Student: The target is a monooxygenase from Actinomycetota, or possibly one domain of it, and the binder is a helical miniprotein of 71 residues.

Target sequence: MERLTPDAFRDVLGHFASGVTVVAALDEDTGEPVGLACQSFASLSLEPPLVLLCVAKSSTSWPRVRRAGRFGVSILADDQRAVCAAVGRSGPDKFRDVRWEPTGGGAVRVEGALATVDCELYAVHEAGDHWIVTARVLAVTARDGGNPLLYFRSAYATGEFT

Starting binder: SSEEEVEELKKEVRKLIREAIKEAKKKGFSDSFLEYLREQEKKVKSATLSELKRMKKIIKNLLERVKSSDR

Modelled complex:
């Protein structure tokens, strides 16, 4: 007989390594950056060009990003663990020590990221304790070189890539 | 009049945006950031009074960030 516990679920699924992203936008009322760290990110479609991400319903940052309607997804480099930690904290001024800039339409990118994806909200679907968010990709950039920040078995990791 | 207030605020917001573009170029901010500022400048033409007040606040905050950047 098989028992599913929260710990077993997280342990087993954590064997699927992921990158780490920051999803961010300008708050439409204040002009300050708002965002969240997200490891549940994937490409979805080529025509139209879509990505998806999964956001906890408990996120207090997601409603503000959703309201903006345009947001950036920054795929973090291996030297950006501190950026991920800063954006993942509670409270004001999460971006105070983060180098960022707005892009077209009020999306926010993190400087030094391995790659960035400029997104327009496409649809939001309910799925248990998370939202499935799809977004239309308006622009992409990638820097020359660099290695990704990884998440594996509930820990941050790095790798050597050739 | 209300129309005169709107036109004066449009002039003020355009000036702030142009200053932000100038400072951002000087400090080497990305083409994407410059494009954002240019899109804001285009929006001034048809903006309402409430939109202009919001734009002014946002652009002033961005200009302060650009000026304080150590890029």
């Amino acid at each position: 007989m098989e028992r599913l516990t929260p710990d077993a679920f997280r342990d087993v699924l954590g064997h699927f390594a992921s990158g780490v992203t920051v999803v961010a936008a300008l708050d439409e009322d204040t002009g300050e950056p708002v965002g969240l760290a997200c490891q549940s990110f994937a490409s979805l479609s080529l025509e139209p060009p879509l990505v998806l991400l999964c956001v906890a319903k408990s996120s207090t940052s997601w409603p503000r990003v959703r309201r903006a309607g345009r947001f950036g997804v920054s795929i973090l480099a291996d030297d950006q663990r501190a950026v991920c930690a800063a954006v993942g904290r509670s409270g004001p001024d999460k971006f105070r020590d983060v180098r960022w800039e707005p892009t077209g339409g009020g999306a926010v990118r993190v400087e030094g990221a391995l790659a960035t994806v400029d997104c327009e909200l496409y649809a939001v679907h309910e799925a248990g304790d998370h939202w499935i968010v799809t977004a239309r990709v308006l622009a992409v950039t990638a820097r020359d070189g660099g290695n990704p920040l990884l998440y594996f078995r509930s820990a941050y990791a790095t790798g050597e890539f050739t | 009049s209300s129309e005169e207030e709107v036109e004066e605020l449009k002039k003020e917001v355009r000036k702030l945006i142009r200053e932000a573009i100038k400072e951002a170029k000087k400090k080497g901010f990305s083409d994407s950031f410059l494009e954002y500022l240019r899109e804001q400048e285009k929006k001034v033409k048809s903006a309402t009074l409430s939109e202009l007040k919001r734009m002014k606040k946002i652009i002033k905050n961005l200009l302060e960030r650009v000026k304080s950047s150590d890029r």

Where do they meet?

Tutor: On the target's strands and loops, around Leu26 to Pro33 and Val98 to Glu111. All structures and binding effects here are computed predictions, not measurements. Each round is compared with the baseline, the best design so far.

Student: Could changing the binder's arginine 65 to tyrosine give it a tighter hold on the target?

Tutor: No, a looser hold is predicted. Arg65, on the third helix, lies against the target's Trp100 and hydrogen-bonds to the backbone of Val98 and Trp100. The variant cannot be placed reliably, perhaps because tyrosine alone does not make up for that anchoring.

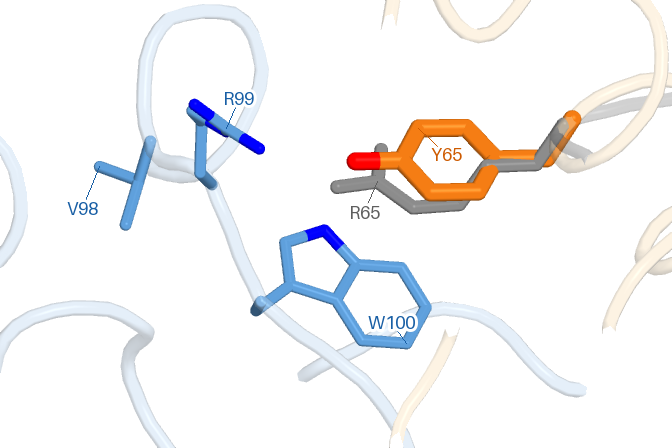
Arginine 65 to tyrosine, overlaid on the earlier pose near target Val98, Arg99 and Trp100, with the old side chain gray, the new orange and the target blue. Throughout, dashed lines are the polar contacts of just the one model drawn; only those that persist from model to model count as bonds in the text.

Student: Rate asparagine 61 to tyrosine: helps, hurts, or neutral?

Tutor: Neutral, as predicted. Asn61, also on the third helix, hydrogen-bonds to the target's Thr30 backbone. Tyrosine instead bonds to Val98 and Trp100 and rests on the latter. The binder shifts, and its Arg65 loses hold of Trp100, so gains and losses may cancel. The baseline stays.

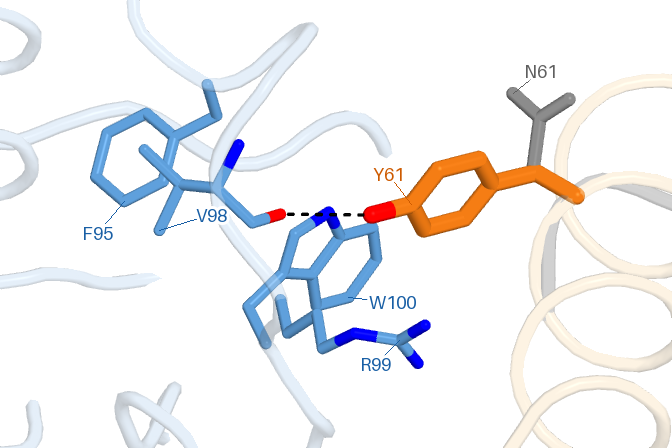
Asparagine 61 to tyrosine in the new pose, near target Phe95, Val98 and Trp100.

Student: Is this binder improved by arginine 54 to methionine?

Tutor: It appears not; predicted binding worsens. Arg54 reaches from the third helix to the target's Glu28, touching it and hydrogen-bonding to its backbone. Methionine cannot donate that bond and lacks a positive charge to suit this acidic loop, which may be why its placement is uncertain.

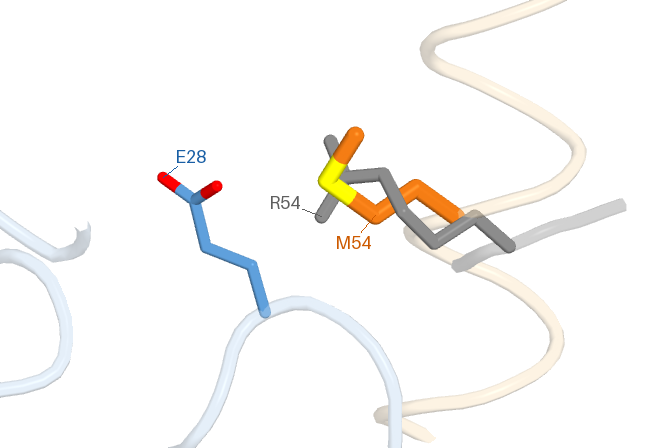
Arginine 54 to methionine, beside target Glu28.

Student: Classify this variant as affinity-enhancing, affinity-reducing, or neutral: serine 30 to glutamine, with tyrosine 36, arginine 65 and arginine 71 all to lysine.

Tutor: Affinity-reducing, by prediction, with no dependable binding position. In the baseline, Tyr36 on the second helix covers the target's Leu26, Pro102, Thr103 and Gly106, a surface lysine probably covers less well. But Ser30's hydrogen bond to target Glu101 and both arginines' contacts are also at stake, so the cause is unresolved.

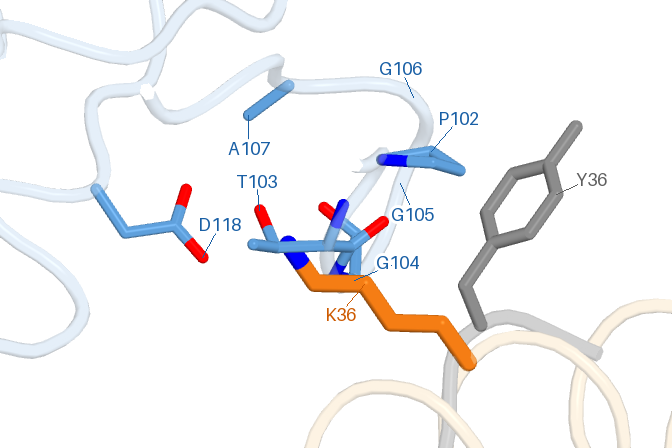
Tyrosine 36 to lysine, overlaid on the earlier pose near target Pro102 to Ala107.

Student: Would you keep or drop a variant with serine 30 to tyrosine, tyrosine 36 to leucine, arginine 65 to methionine and arginine 71 to isoleucine?

Tutor: Drop it; predicted binding suffers, and the docking is again uncertain. These side chains cannot reproduce Arg65's bonds to the target backbone or terminal Arg71's salt bridges with target Glu101 and Glu111. Extra hydrophobicity seems not to compensate, though no single substitution can be blamed.

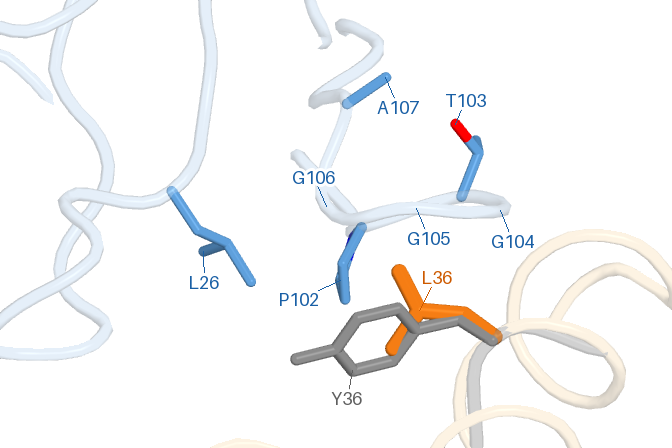
Tyrosine 36 to leucine, overlaid on the earlier pose near target Leu26, Pro102 and Thr103.

Student: Could phenylalanine 29 to arginine, serine 32 to leucine, isoleucine 58 to leucine and arginine 65 to aspartate tighten the hold?

Tutor: No, the modelled hold is looser, with no clear arrangement. Baseline Phe29 grazes the target's Glu101, Ser32 touches Thr103, and Ile58 rests on Gly31. Short, negative aspartate is unlikely to replace Arg65 against Trp100, but the other substitutions may contribute.

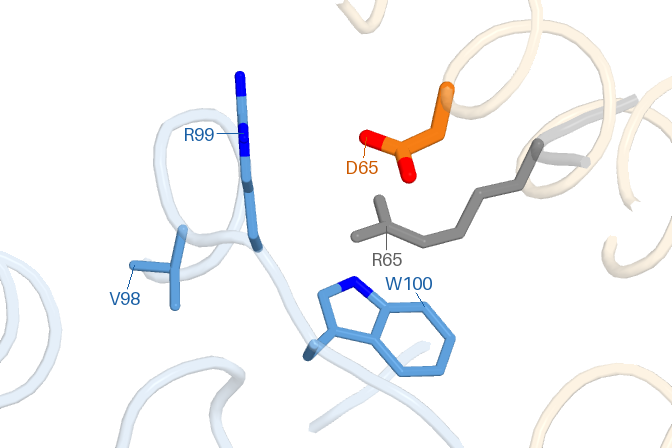
Arginine 65 to aspartate, near target Val98, Arg99 and Trp100.

Student: How do you rate isoleucine 58 to lysine together with arginine 65 to tyrosine?

Tutor: The pair is predicted to help and becomes the baseline. Tyr65 lies on the target's Trp100 and bonds to its backbone, while Lys58, on the third helix, touches Gly31 as isoleucine does. Since Tyr65 alone scores worse, lysine makes the difference in this pairing. The contacts don't show why, though its charge may suit the nearby acidic loop.

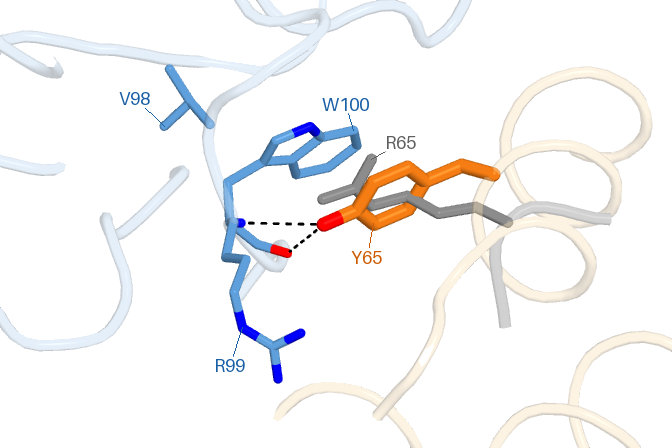
Arginine 65 to tyrosine, beside target Val98, Arg99 and Trp100.

Student: Is this baseline improved by asparagine 61 to tyrosine?

Tutor: It appears so in the prediction, and it carries forward. Tyr61 trades asparagine's bond to the target's Thr30 for contact with Gly31, Glu32, Pro33 and Trp100, bridging both stretches of the site. The same substitution is neutral in the starting design, so its value seems to depend on its neighbours at binder positions 58 and 65.

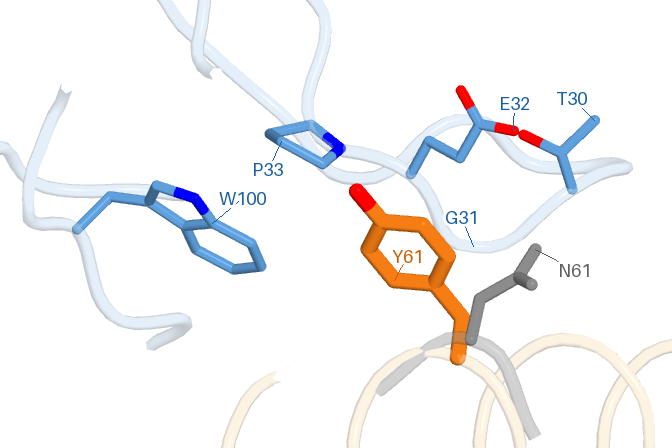
Asparagine 61 to tyrosine, near target Gly31, Glu32, Pro33 and Trp100.

Student: How would you classify glutamate 39 to lysine plus lysine 57 to leucine?

Tutor: Neutral for predicted affinity, so neither is kept. Position 39, on the second helix, only brushes the target's Gly104 and Gly105 with either charge. Position 57, on the third, skims Thr30 before and after. Such marginal contacts probably offer little to gain or lose.

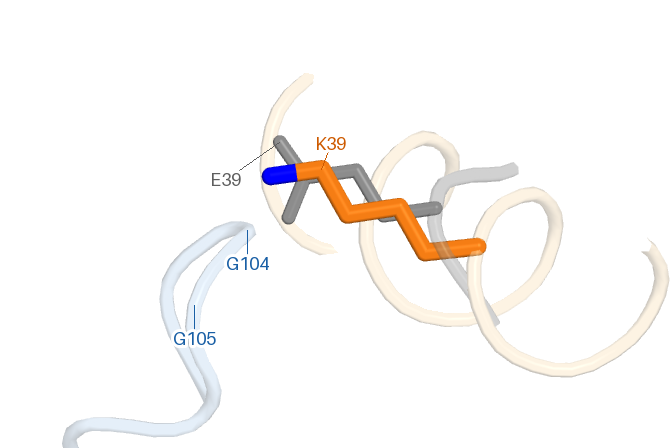
Glutamate 39 to lysine, near target Gly104 and Gly105.

Student: Would you keep serine 2 to asparagine or drop it?

Tutor: Either way; predicted binding doesn't shift. Neither side chain makes lasting contact with the target from the start of the first helix. The baseline retains serine.

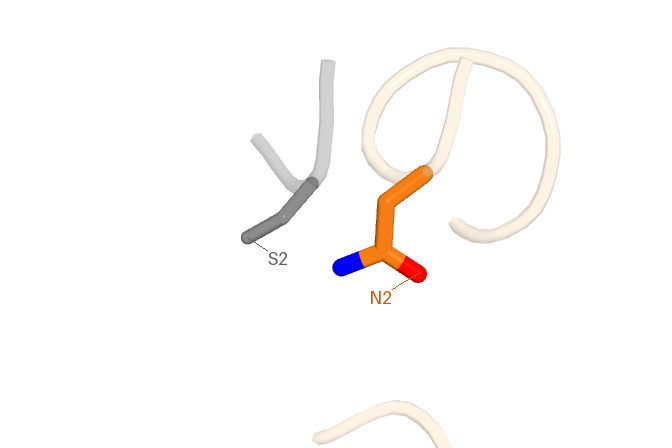
Serine 2 to asparagine, with no target residue close enough to draw.

Student: Could lysine 58 to leucine and arginine 71 to phenylalanine give a tighter hold?

Tutor: No, a far looser one is predicted, without a reliable fit. Lys58 sits on the target's Gly31, and Arg71 pairs with Glu101 and Glu111 despite the like charge of nearby Arg99. Removing two positive charges from beside acidic patches is a plausible cause, but their shares can't be separated.

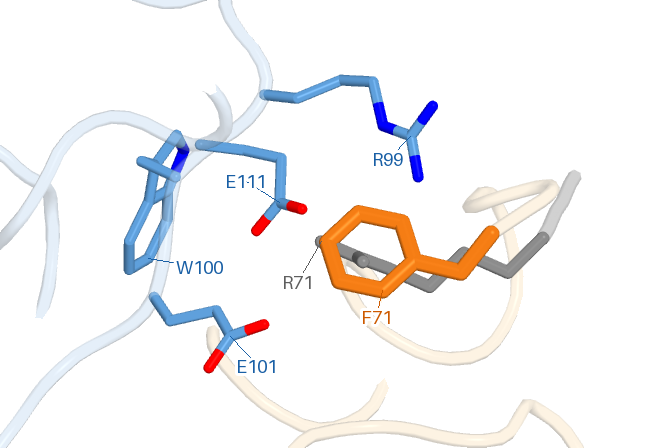
Arginine 71 to phenylalanine, near target Arg99, Glu101 and Glu111.

Student: Rate this set: glutamate 39 to leucine, arginine 54 to tyrosine, tyrosine 61 to glutamate and tyrosine 65 to methionine.

Tutor: It hurts greatly, by prediction, and leaves the placement in doubt. Positions 39 and 54 are peripheral in this baseline, so suspicion falls on losing both rings that lie against the target's Trp100. Glutamate at 61 could also be repelled by target Glu32.

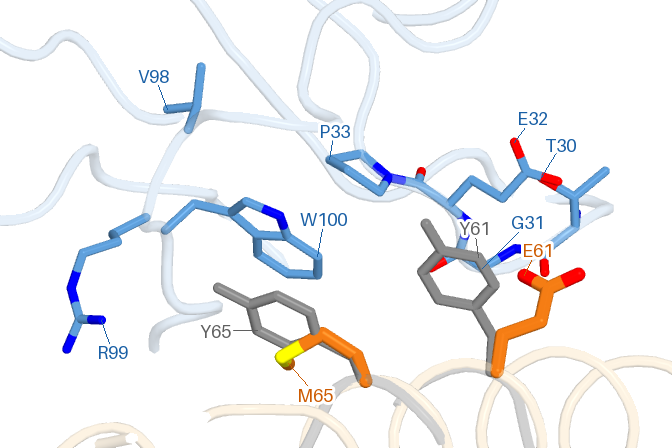
Tyrosine 61 to glutamate and tyrosine 65 to methionine, overlaid on the earlier pose near target Glu32, Pro33 and Trp100.

Student: Is the binder improved by phenylalanine 29 to leucine, leucine 62 to phenylalanine, tyrosine 65 to threonine and aspartate 70 to leucine?

Tutor: It appears not; predicted binding worsens sharply, and no convincing complex emerges. Baseline Phe29 touches the target's Glu101, Leu62 meets Leu26 and Trp100, and Asp70 pairs with Arg99. Threonine may cover Trp100 less well than Tyr65, and phenylalanine may crowd it, but neither is tested alone.

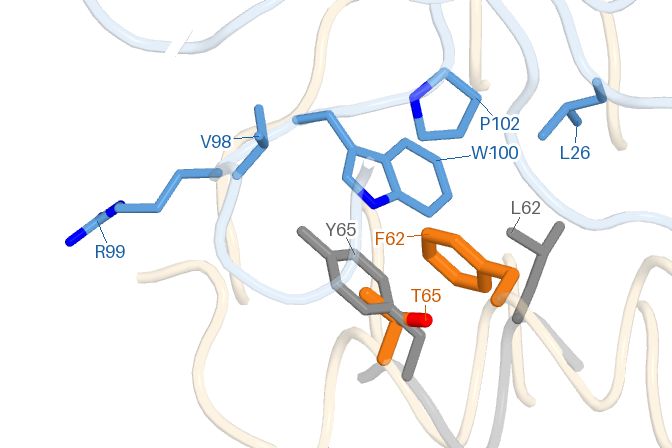
Tyrosine 65 to threonine and leucine 62 to phenylalanine, near target Leu26, Trp100 and Pro102.

Student: How would you classify phenylalanine 33 to aspartate with leucine 62 to methionine?

Tutor: Strongly affinity-reducing in the prediction, with the binder's position unresolved. Phe33, on the second helix, rests on the target's Pro102. Aspartate would put a negative charge against that nonpolar ring and near Glu101, a likely mismatch, though Met62 could also disturb the contact with Trp100.

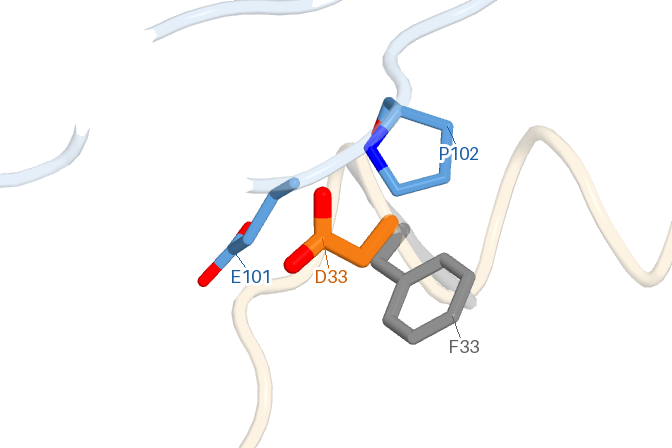
Phenylalanine 33 to aspartate, overlaid on the earlier pose near target Glu101 and Pro102.

Student: Keep or drop phenylalanine 33 to methionine?

Tutor: Keep it; predicted binding improves, making this the baseline. Met33 retains the target's Pro102 and also reaches Glu101, while binder Ser32 gains a hydrogen bond to Pro102's backbone. A flexible nonpolar chain may settle here better than a rigid ring, even though Tyr61 loses touch with target Trp100.

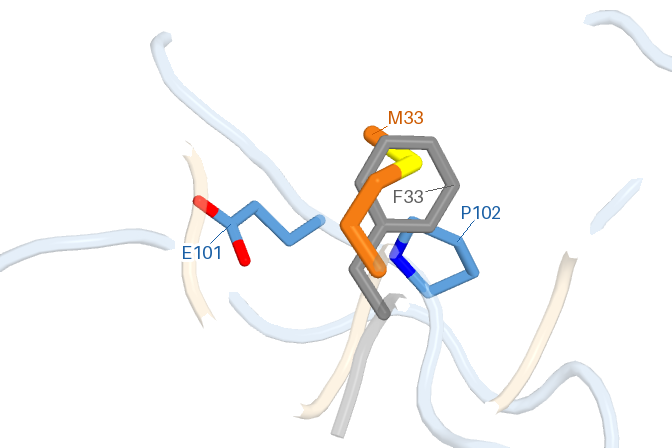
Phenylalanine 33 to methionine, beside target Glu101 and Pro102.

Student: Could phenylalanine 29 to leucine tighten the hold?

Tutor: No, it is expected to loosen. Phe29, in the loop before the second helix, leans on the target's Glu101. Leucine makes no lasting contact, and neighbouring Ser30 loses its backbone hydrogen bond to Glu101. The ring may help position this loop, so it stays.

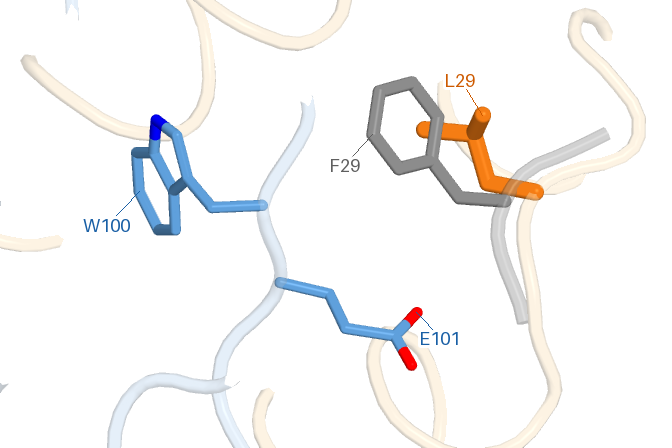
Phenylalanine 29 to leucine, near target Trp100 and Glu101.

Student: Rate alanine 20 to leucine, serine 32 to glutamate, leucine 62 to threonine and aspartate 70 to asparagine.

Tutor: Together they are predicted to help, and all are kept. Glu32 exchanges serine's bond to the target's Pro102 for a salt bridge with Arg109. Thr62 keeps contact with Trp100 and adds Pro102. Asn70 merely brushes Arg99, losing a hydrogen bond, and position 20 stays off the interface. The salt bridge is an appealing explanation, but nothing isolates it.

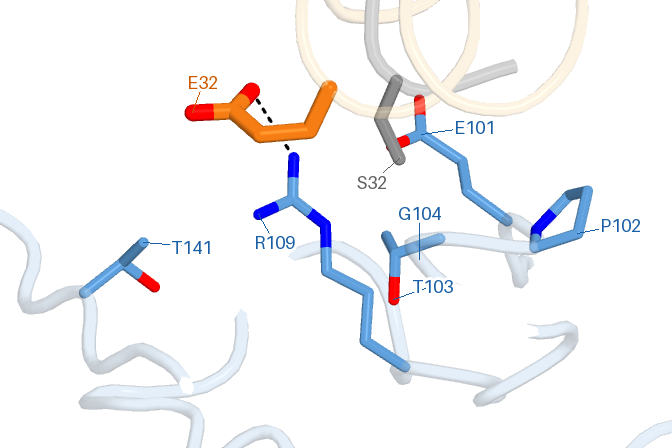
Serine 32 to glutamate, near target Pro102, Thr103 and Arg109.

Student: Which design is best overall?

Tutor: That one, predicted to bind far better than the start, with a confidently modelled interface. It carries Leu20, Glu32, Met33, Lys58, Tyr61, Thr62, Tyr65 and Asn70.

Final binder: SSEEEVEELKKEVRKLIRELIKEAKKKGFSDEMLEYLREQEKKVKSATLSELKRMKKKIKYTLEYVKSSNR

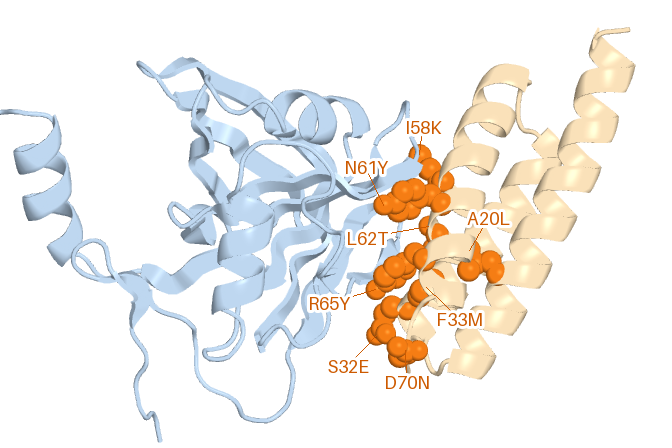
The final complex, with the target pale blue, the binder pale orange and the side chains that differ from the start as orange spheres.

Student: So what does this target want from a binder?

Tutor: The predictions favor covering the target's Trp100 and Pro102. Binder tyrosines 61 and 65 flank Trp100 when accompanied by Lys58, and compact Thr62 touches both target residues. Flexible, nonpolar Met33 and aromatic Tyr36 cover Pro102, while Phe29's ring and Ser30's hydrogen bonds hold Glu101.

Around that core, they favor complementary charges: in the final model, binder Lys58 pairs with target Glu28, Arg71 with Glu111, and Glu32 with Arg109.

They disfavor leucine at binder position 29 and, in the starting design, methionine at 54 or tyrosine at 65 on its own. Combined substitutions also suggest avoiding acidic residues at 33, 61 and 65, losing the ring at 36, or replacing the positive charges at 58 and 71 with hydrophobic side chains.